Engineer: The target is a WH1 domain-containing protein from Spirurina, possibly a single domain of it: MLNASENEILYSLLGHDCISLAAGVVQLLRADPHNARVWTRAHVGVVSLVKDYPKRSYFLRLYEIFKNKFVWEQMLYKNFRVSSTATCPNLLTFEGDECMYGLNFSDREEAINFKAHLDKRFEQEQKTGRCN

The starting design is a 76-residue minibinder: MRRRREFDEIIPSDSNREIYLLFRMGLALKELAERAERSSDARESRRLAEEYEKAERAYDRASRRLDRRFLQALQA

Modelled complex:
Amino acid sequence: MLNASENEILYSLLGHDCISLAAGVVQLLRADPHNARVWTRAHVGVVSLVKDYPKRSYFLRLYEIFKNKFVWEQMLYKNFRVSSTATCPNLLTFEGDECMYGLNFSDREEAINFKAHLDKRFEQEQKTGRCN
Amino acid sequence: MRRRREFDEIIPSDSNREIYLLFRMGLALKELAERAERSSDARESRRLAEEYEKAERAYDRASRRLDRRFLQALQA
Repeated sequence: MLNASENEILYSLLGHDCISLAAGVVQLLRADPHNARVWTRAHVGVVSLVKDYPKRSYFLRLYEIFKNKFVWEQMLYKNFRVSSTATCPNLLTFEGDECMYGLNFSDREEAINFKAHLDKRFEQEQKTGRCN
Repeated sequence: MRRRREFDEIIPSDSNREIYLLFRMGLALKELAERAERSSDARESRRLAEEYEKAERAYDRASRRLDRRFLQALQA
């Protein structure tokens, strides 16, 4: 769970006209689409579900906050959703632009909250025209 | 085509704790750097920089250990 100082850093990195809807401390996992045994990335940082008003889109953005920078992003395409399993409740997986990705959360409550936000967005998208 | 979908086969059982500890080590590095920049005492600033270098080596070792454990899970 991010403290006030850490959130302040995150908000500074978000920039104007972007809002963080959920965040957590994660290890980003990237799988080779042809060989699940090959991993090219093992960064640890803060992932945020970002509403980017100028781009009119939602993103997953990863920040190395002690380096004050973005290191990775994924735009939420139509029908974007994440998966989890009972054996790894802190791990959220999804198909990204280049490959399968995993967000391995350090804290279970952060993972649950993050997934809940993503699931709500997915559900609202599926209800087309019923509600905002 | 065969699907290779078992991410949970590659996650070490205690990796969540290591991720948390690594994150905390990163924040300690940031705090040390900021304290060193703010210090008006050259001796204290040098001491803090030396602590930063030691902590940075510990951070790097922990990061590599986390990566190594992840790779070991893949070999199973």

Where does it sit?

Analyst: Binder helix 2 lies across the target's strands at Val25, Val44 and Val46, reaching Glu6, Ile65 and Phe66. Helix 1 and the following loop sit near target Ala31 and Cys88, and helix 3 near Gln27 and Leu29. All structures and outcomes here are computed predictions, untested by experiment.

Engineer: What does N16G/F23Y do in helix 2?

Analyst: It ranks better than the start and becomes the parent, the design later changes build on. Binder Tyr23 keeps the ring's packing on target Glu6, Val25, Val46 and Ile65 and adds a hydrogen bond to Glu6. Gly16 gives up hydrogen bonds to target Asn104 and Phe105. The new hydroxyl plausibly helps, but neither change is isolated.

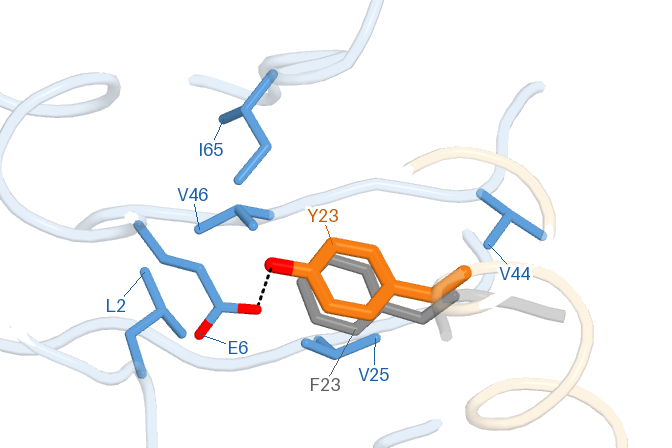
F23Y with target Glu6, Val25, Val46 and Ile65, showing the old side chain in gray, the new in orange and target residues in blue. Each close-up shows one of several predicted models, with close polar atoms joined by dashes; the text counts only contacts that most of the models share.

Engineer: And D67R in helix 3?

Analyst: Predicted affinity is far lower. The parent's Asp67 forms a salt bridge with target Arg41, whereas the variant has no reliable placement, probably because two positive charges now meet.

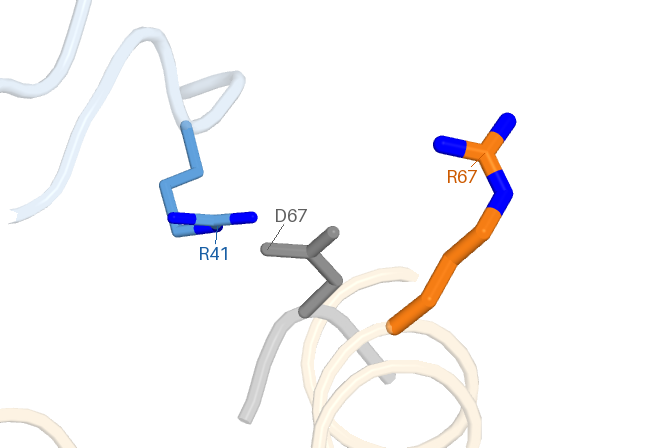
D67R laid onto the parent's pose, beside target Arg41.

Engineer: What about R4K/G26S, in helices 1 and 2?

Analyst: It ranks about the same, so the parent stays. Binder Lys4 loses a marginal contact with target Met100, while Ser26 settles against target Phe66, with no net benefit.

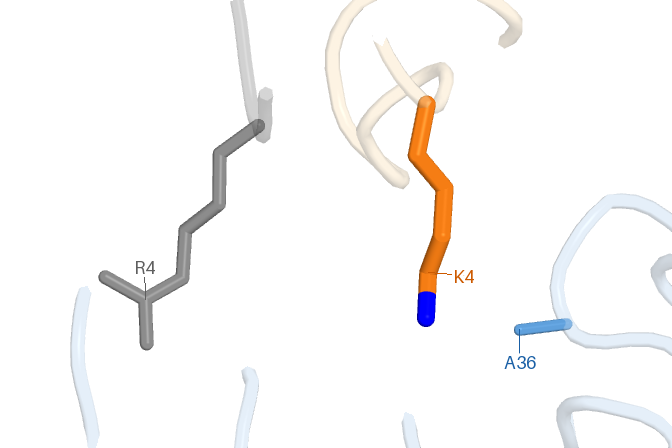
R4K near target Ala36, with the parent laid onto the new pose.

Engineer: How does L66V fare in helix 3?

Analyst: It ranks worse. Binder Leu66 rests against target Gln27, which valine only grazes, suggesting that reach matters here.

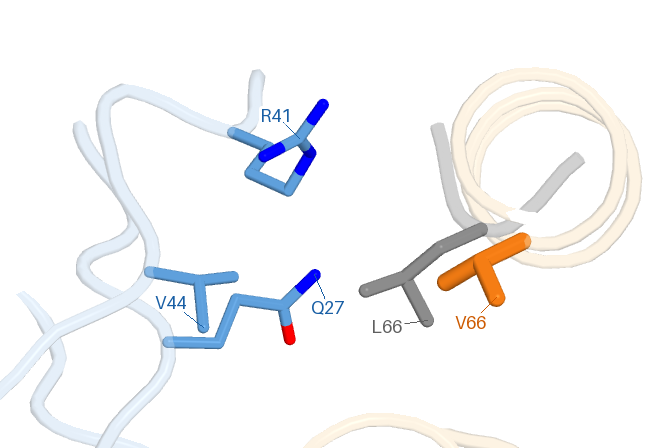
L66V with target Gln27, Arg41 and Val44.

Engineer: And I10R, in the loop after helix 1?

Analyst: Predicted affinity is essentially unchanged. Binder Ile10 leans on target Trp39 and arginine finds no lasting partner, so that contact seems dispensable.

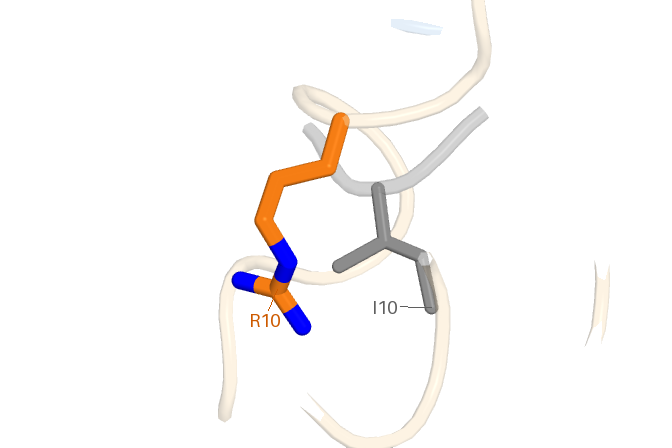
I10R, with the parent laid onto the new pose and no target residue close enough to draw.

Engineer: What comes of the loop changes R2Y/I11N?

Analyst: A poorer predicted binder. Neither residue at position 2 engages the target, while Asn11 loses isoleucine's contact with target Cys88. The pose shifts, and binder Asp8 leaves target Thr85 and Cys88. Lost hydrophobic packing at 11 is the likelier cause.

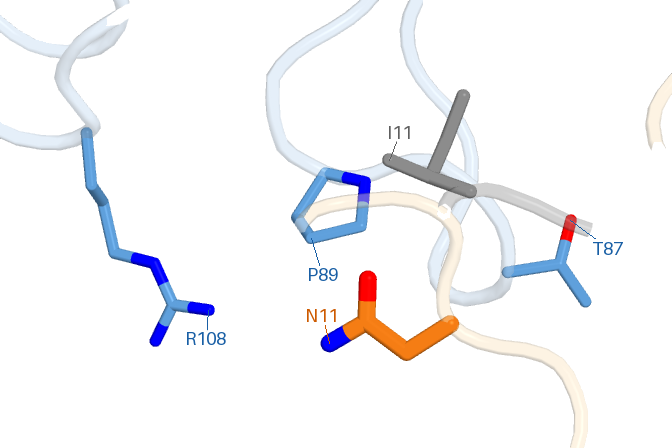
I11N near target Thr87, Pro89 and Arg108, with the parent laid onto the new pose.

Engineer: And G16K/R24N in helix 2?

Analyst: This variant ranks worse. Binder Lys16 reaches target Asn90 and Ser106, but Asn24 loses arginine's salt bridge to target Glu6. Either the missing charge pair or bulk at 16 could be responsible.

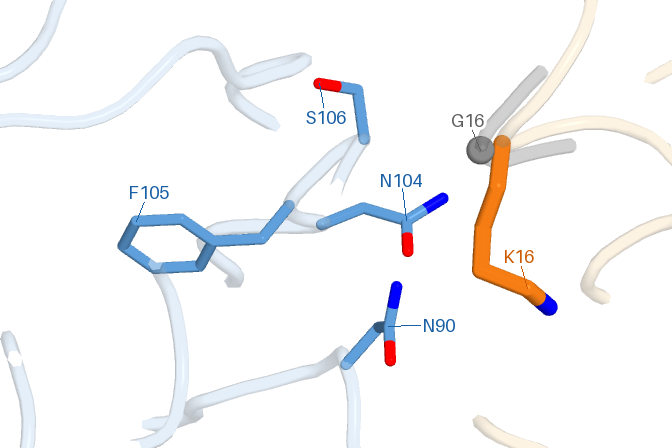
G16K with target Asn90, Asn104, Phe105 and Ser106.

Engineer: What about I11Y/S15Y, in the loop and helix 2?

Analyst: Predicted affinity is much lower. Binder Tyr11 still meets target Cys88 and gains a hydrogen bond to Asn104, but Tyr15 loses serine's bond to that same residue. Two large rings may fit poorly here.

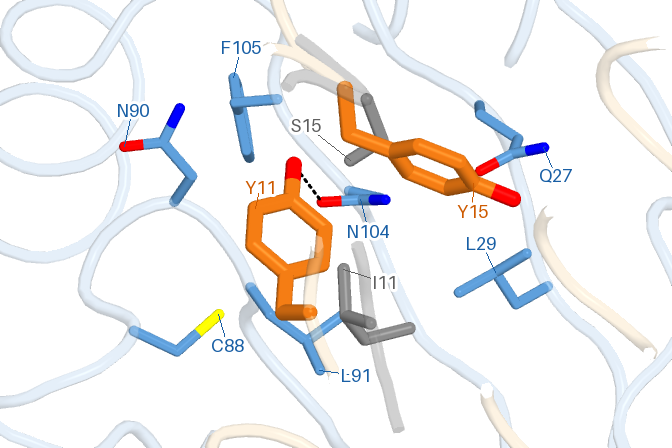
I11Y/S15Y with target Gln27, Cys88 and Asn104.

Engineer: And I10L/Y20R, in those same segments?

Analyst: The ranking hardly moves. Binder Arg20 gains a hydrogen bond to target Ser106 and a salt bridge to Glu110, while Leu10 lets go of target Trp39. The effects may cancel, or both may be small.

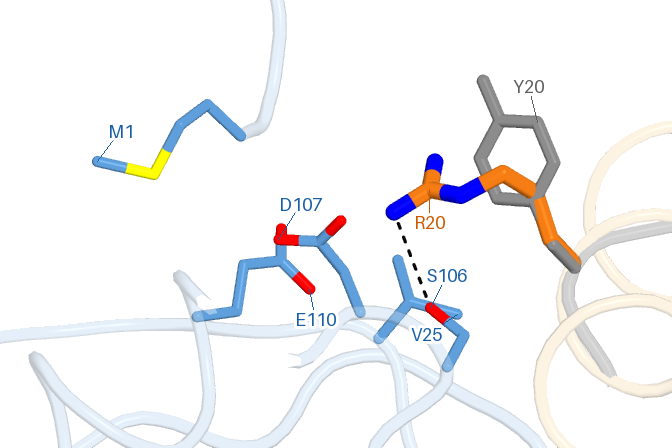
Y20R with target Ser106, Asp107 and Glu110.

Engineer: How does Y59R do in helix 3?

Analyst: Predicted affinity is higher, making this the new parent. Both side chains lie against target Phe66, and binder Phe7 and Ile11 gain contacts with target Arg30 and Leu29, respectively. A positive charge beside an aromatic ring can be favorable, though the contacts don't establish that cause.

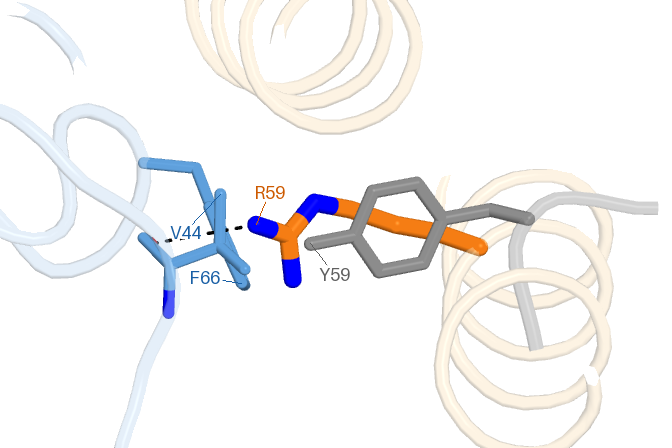
Y59R with target Val44 and Phe66.

Engineer: And G16H/D67Y, in helices 2 and 3?

Analyst: It ranks far worse. Binder His16 meets target Asn90 and Ser106, while Tyr67 forfeits the salt bridge to target Arg41 and merely brushes Trp39. Together with D67R, this suggests that the acid matters, although bulk at 16 may also hurt.

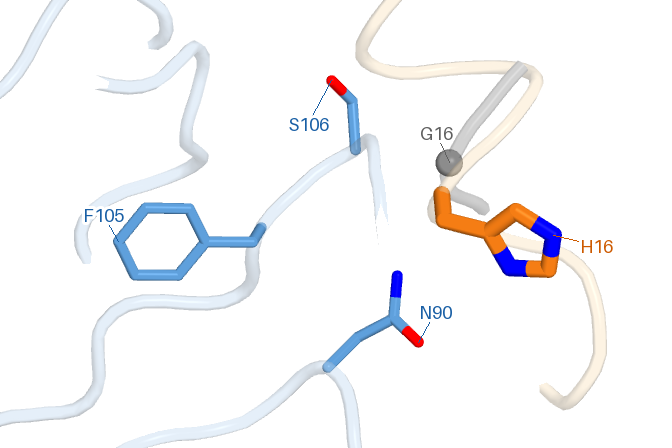
G16H with target Asn90, Phe105 and Ser106.

Engineer: What does Y23I do in helix 2?

Analyst: It gives a far poorer predicted binder, with no dependable pose. Binder Tyr23 covers target Val25, Val46 and Ile65 while hydrogen bonding to Glu6. Isoleucine, shorter and lacking the hydroxyl, presumably cannot fill that role.

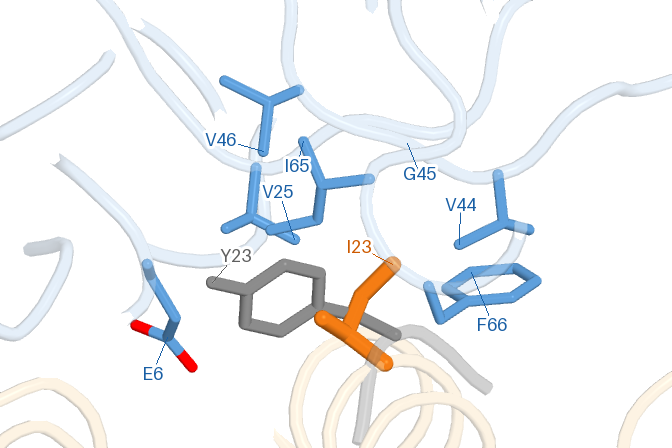
Y23I with target Glu6, Val25, Val46 and Ile65.

Engineer: And L29Y/F70M, in helices 2 and 3?

Analyst: Predicted affinity is far lower. Binder position 29 trades target Phe66 for Lys67. Binder Phe70 spans target Gln27, Leu29 and Trp39, whereas methionine keeps only Leu29. A broad ring may suit that surface, but either change could be costly.

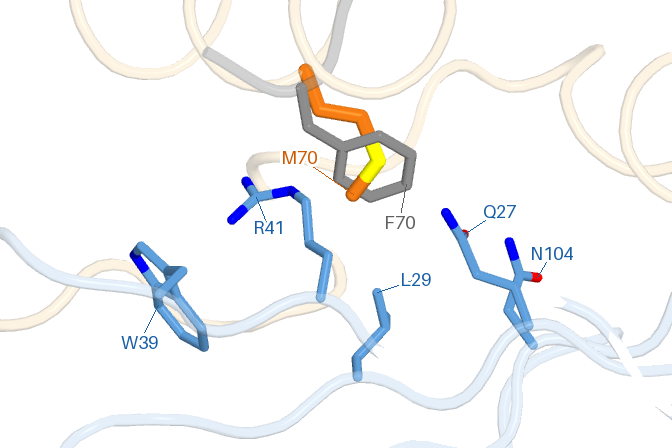
F70M with target Gln27, Leu29 and Trp39.

Engineer: What about L66F in helix 3?

Analyst: That ranks worse. Phenylalanine meets target Gln27 more fully than leucine does, but binder Phe7 loses target Arg30, Ala31 and Met100. Extra bulk here may disturb the seating of helix 1.

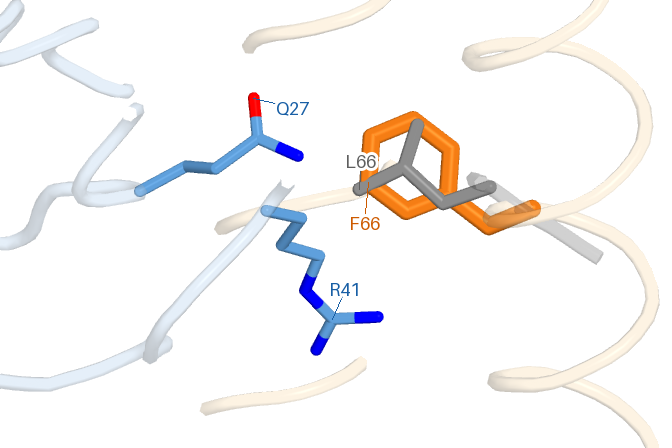
L66F with target Gln27 and Arg41.

Engineer: And S13N/S63D, in the loop and helix 3?

Analyst: It is a better predicted binder and becomes the parent. Position 13 has no stable target contact either way. Binder Ser63 hydrogen bonds to target Arg41, while Asp63 makes a salt bridge and a backbone hydrogen bond with it. Another acid alongside binder Asp67 probably explains the gain, though it is not isolated.

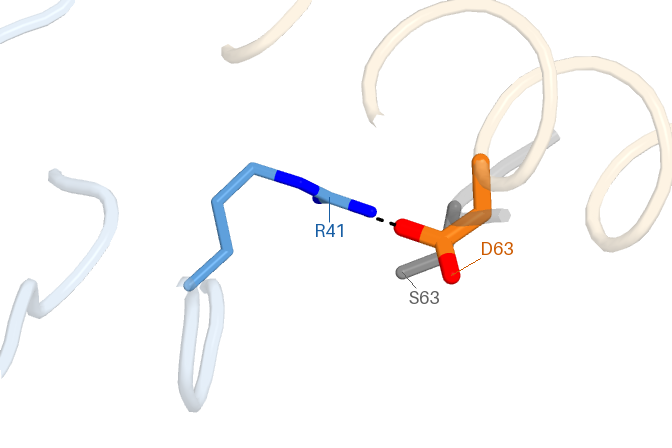
S63D with target Arg41.

Engineer: How does Y23F/K30Y fare in helix 2?

Analyst: Predicted affinity is lower. Binder Phe23 loses the hydrogen bond to target Glu6 and the contacts with Ile65 and Phe66. Tyr30 keeps target Phe66 and adds Ile9 and Ile65. The result fits a useful hydroxyl at 23, but Tyr30 could share the blame.

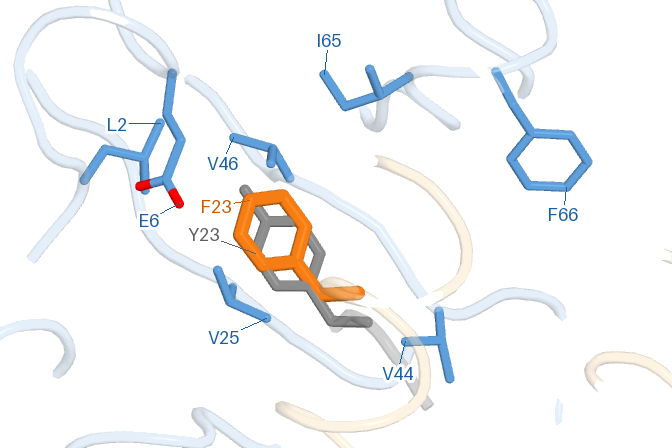
Y23F with target Glu6, Val25, Val46, Ile65 and Phe66.

Engineer: And R4I/L66I, in helices 1 and 3?

Analyst: It ranks worse. Binder position 4 stays peripheral, and Ile66 touches target Arg41 as leucine does, so the local contacts don't explain it. Farther off, binder Phe7 slips from target Ala31 and Met100, as it does with L66F.

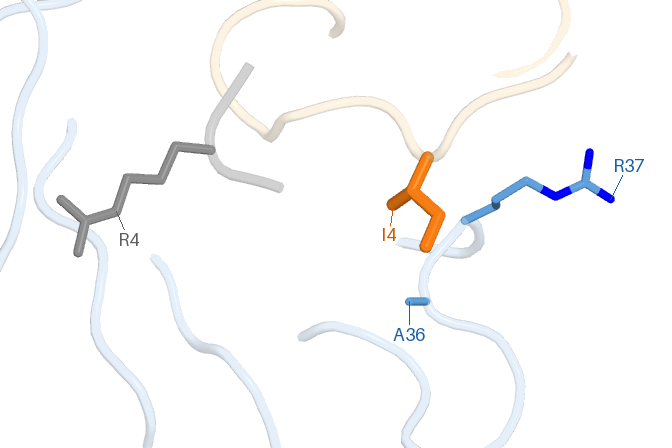
R4I near target Ala36 and Arg37, with the parent laid onto the new pose.

Engineer: What about R3G/E9A, near the N terminus?

Analyst: It ranks about level with the parent. Binder Gly3 only skims target Glu95. Ala9, unlike glutamate, nestles against target Arg37, Val38 and Trp39, but binder Asp8 and Ile10 lose contacts, perhaps offsetting that.

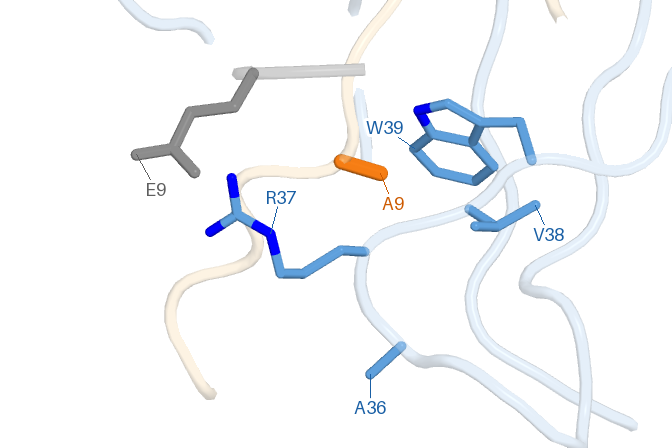
E9A with target Arg37, Val38 and Trp39, with the parent laid onto the new pose.

Engineer: And D8L in helix 1?

Analyst: Predicted affinity is about the same. Binder position 8 leaves target Thr85 and Cys88 for a patch including Ala31, Trp39 and Met100, which binder Phe7 vacates. One hydrophobic side chain apparently stands in for another.

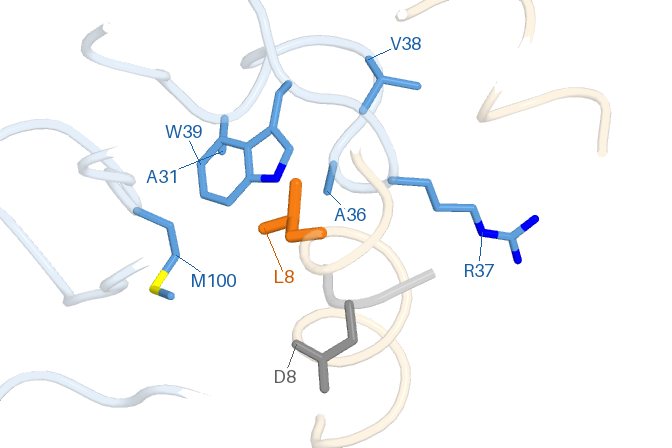
D8L with target Ala31, Trp39 and Met100, with the parent laid onto the new pose.

Engineer: Which design ranks best overall?

Analyst: The one carrying S13N/N16G/F23Y/Y59R/S63D, which ranks far better than the start and has a confidently predicted interface: MRRRREFDEIIPNDSGREIYLLYRMGLALKELAERAERSSDARESRRLAEEYEKAERARDRADRRLDRRFLQALQA

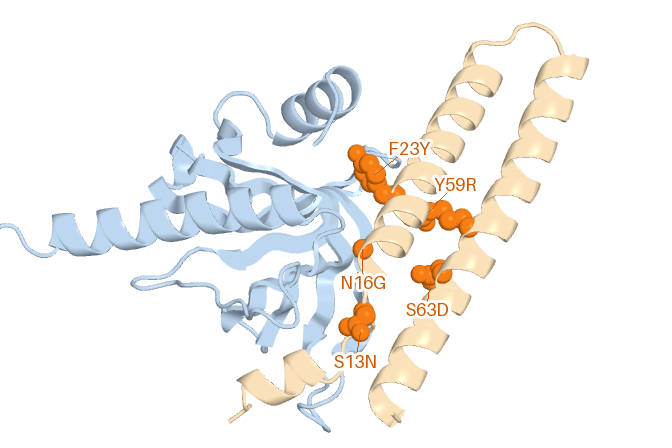
The final complex, with the target pale blue, the binder pale orange and side chains that differ from the start as orange spheres.

Engineer: What does this target want from a binder?

Analyst: The predictions favor tyrosine at binder position 23, covering target Val25, Val46 and Ile65 while hydrogen bonding to Glu6. On helix 3, they favor acids at 63 and 67 around target Arg41, arginine at 59 against target Phe66, and leucine at 66. Less certainly, since the evidence comes from paired changes, they favor keeping binder Ile11, Leu29 and Phe70 for hydrophobic packing, Ser15 for target Asn104, Arg24 for target Glu6, and a small residue at 16.

They disfavor removing the ring at 23, replacing the acid at 67, and shrinking or enlarging Leu66. New contacts from binder positions 8, 9, 20 and 26 bring no net predicted gain in these variants, so an added contact is best judged together with what is lost elsewhere.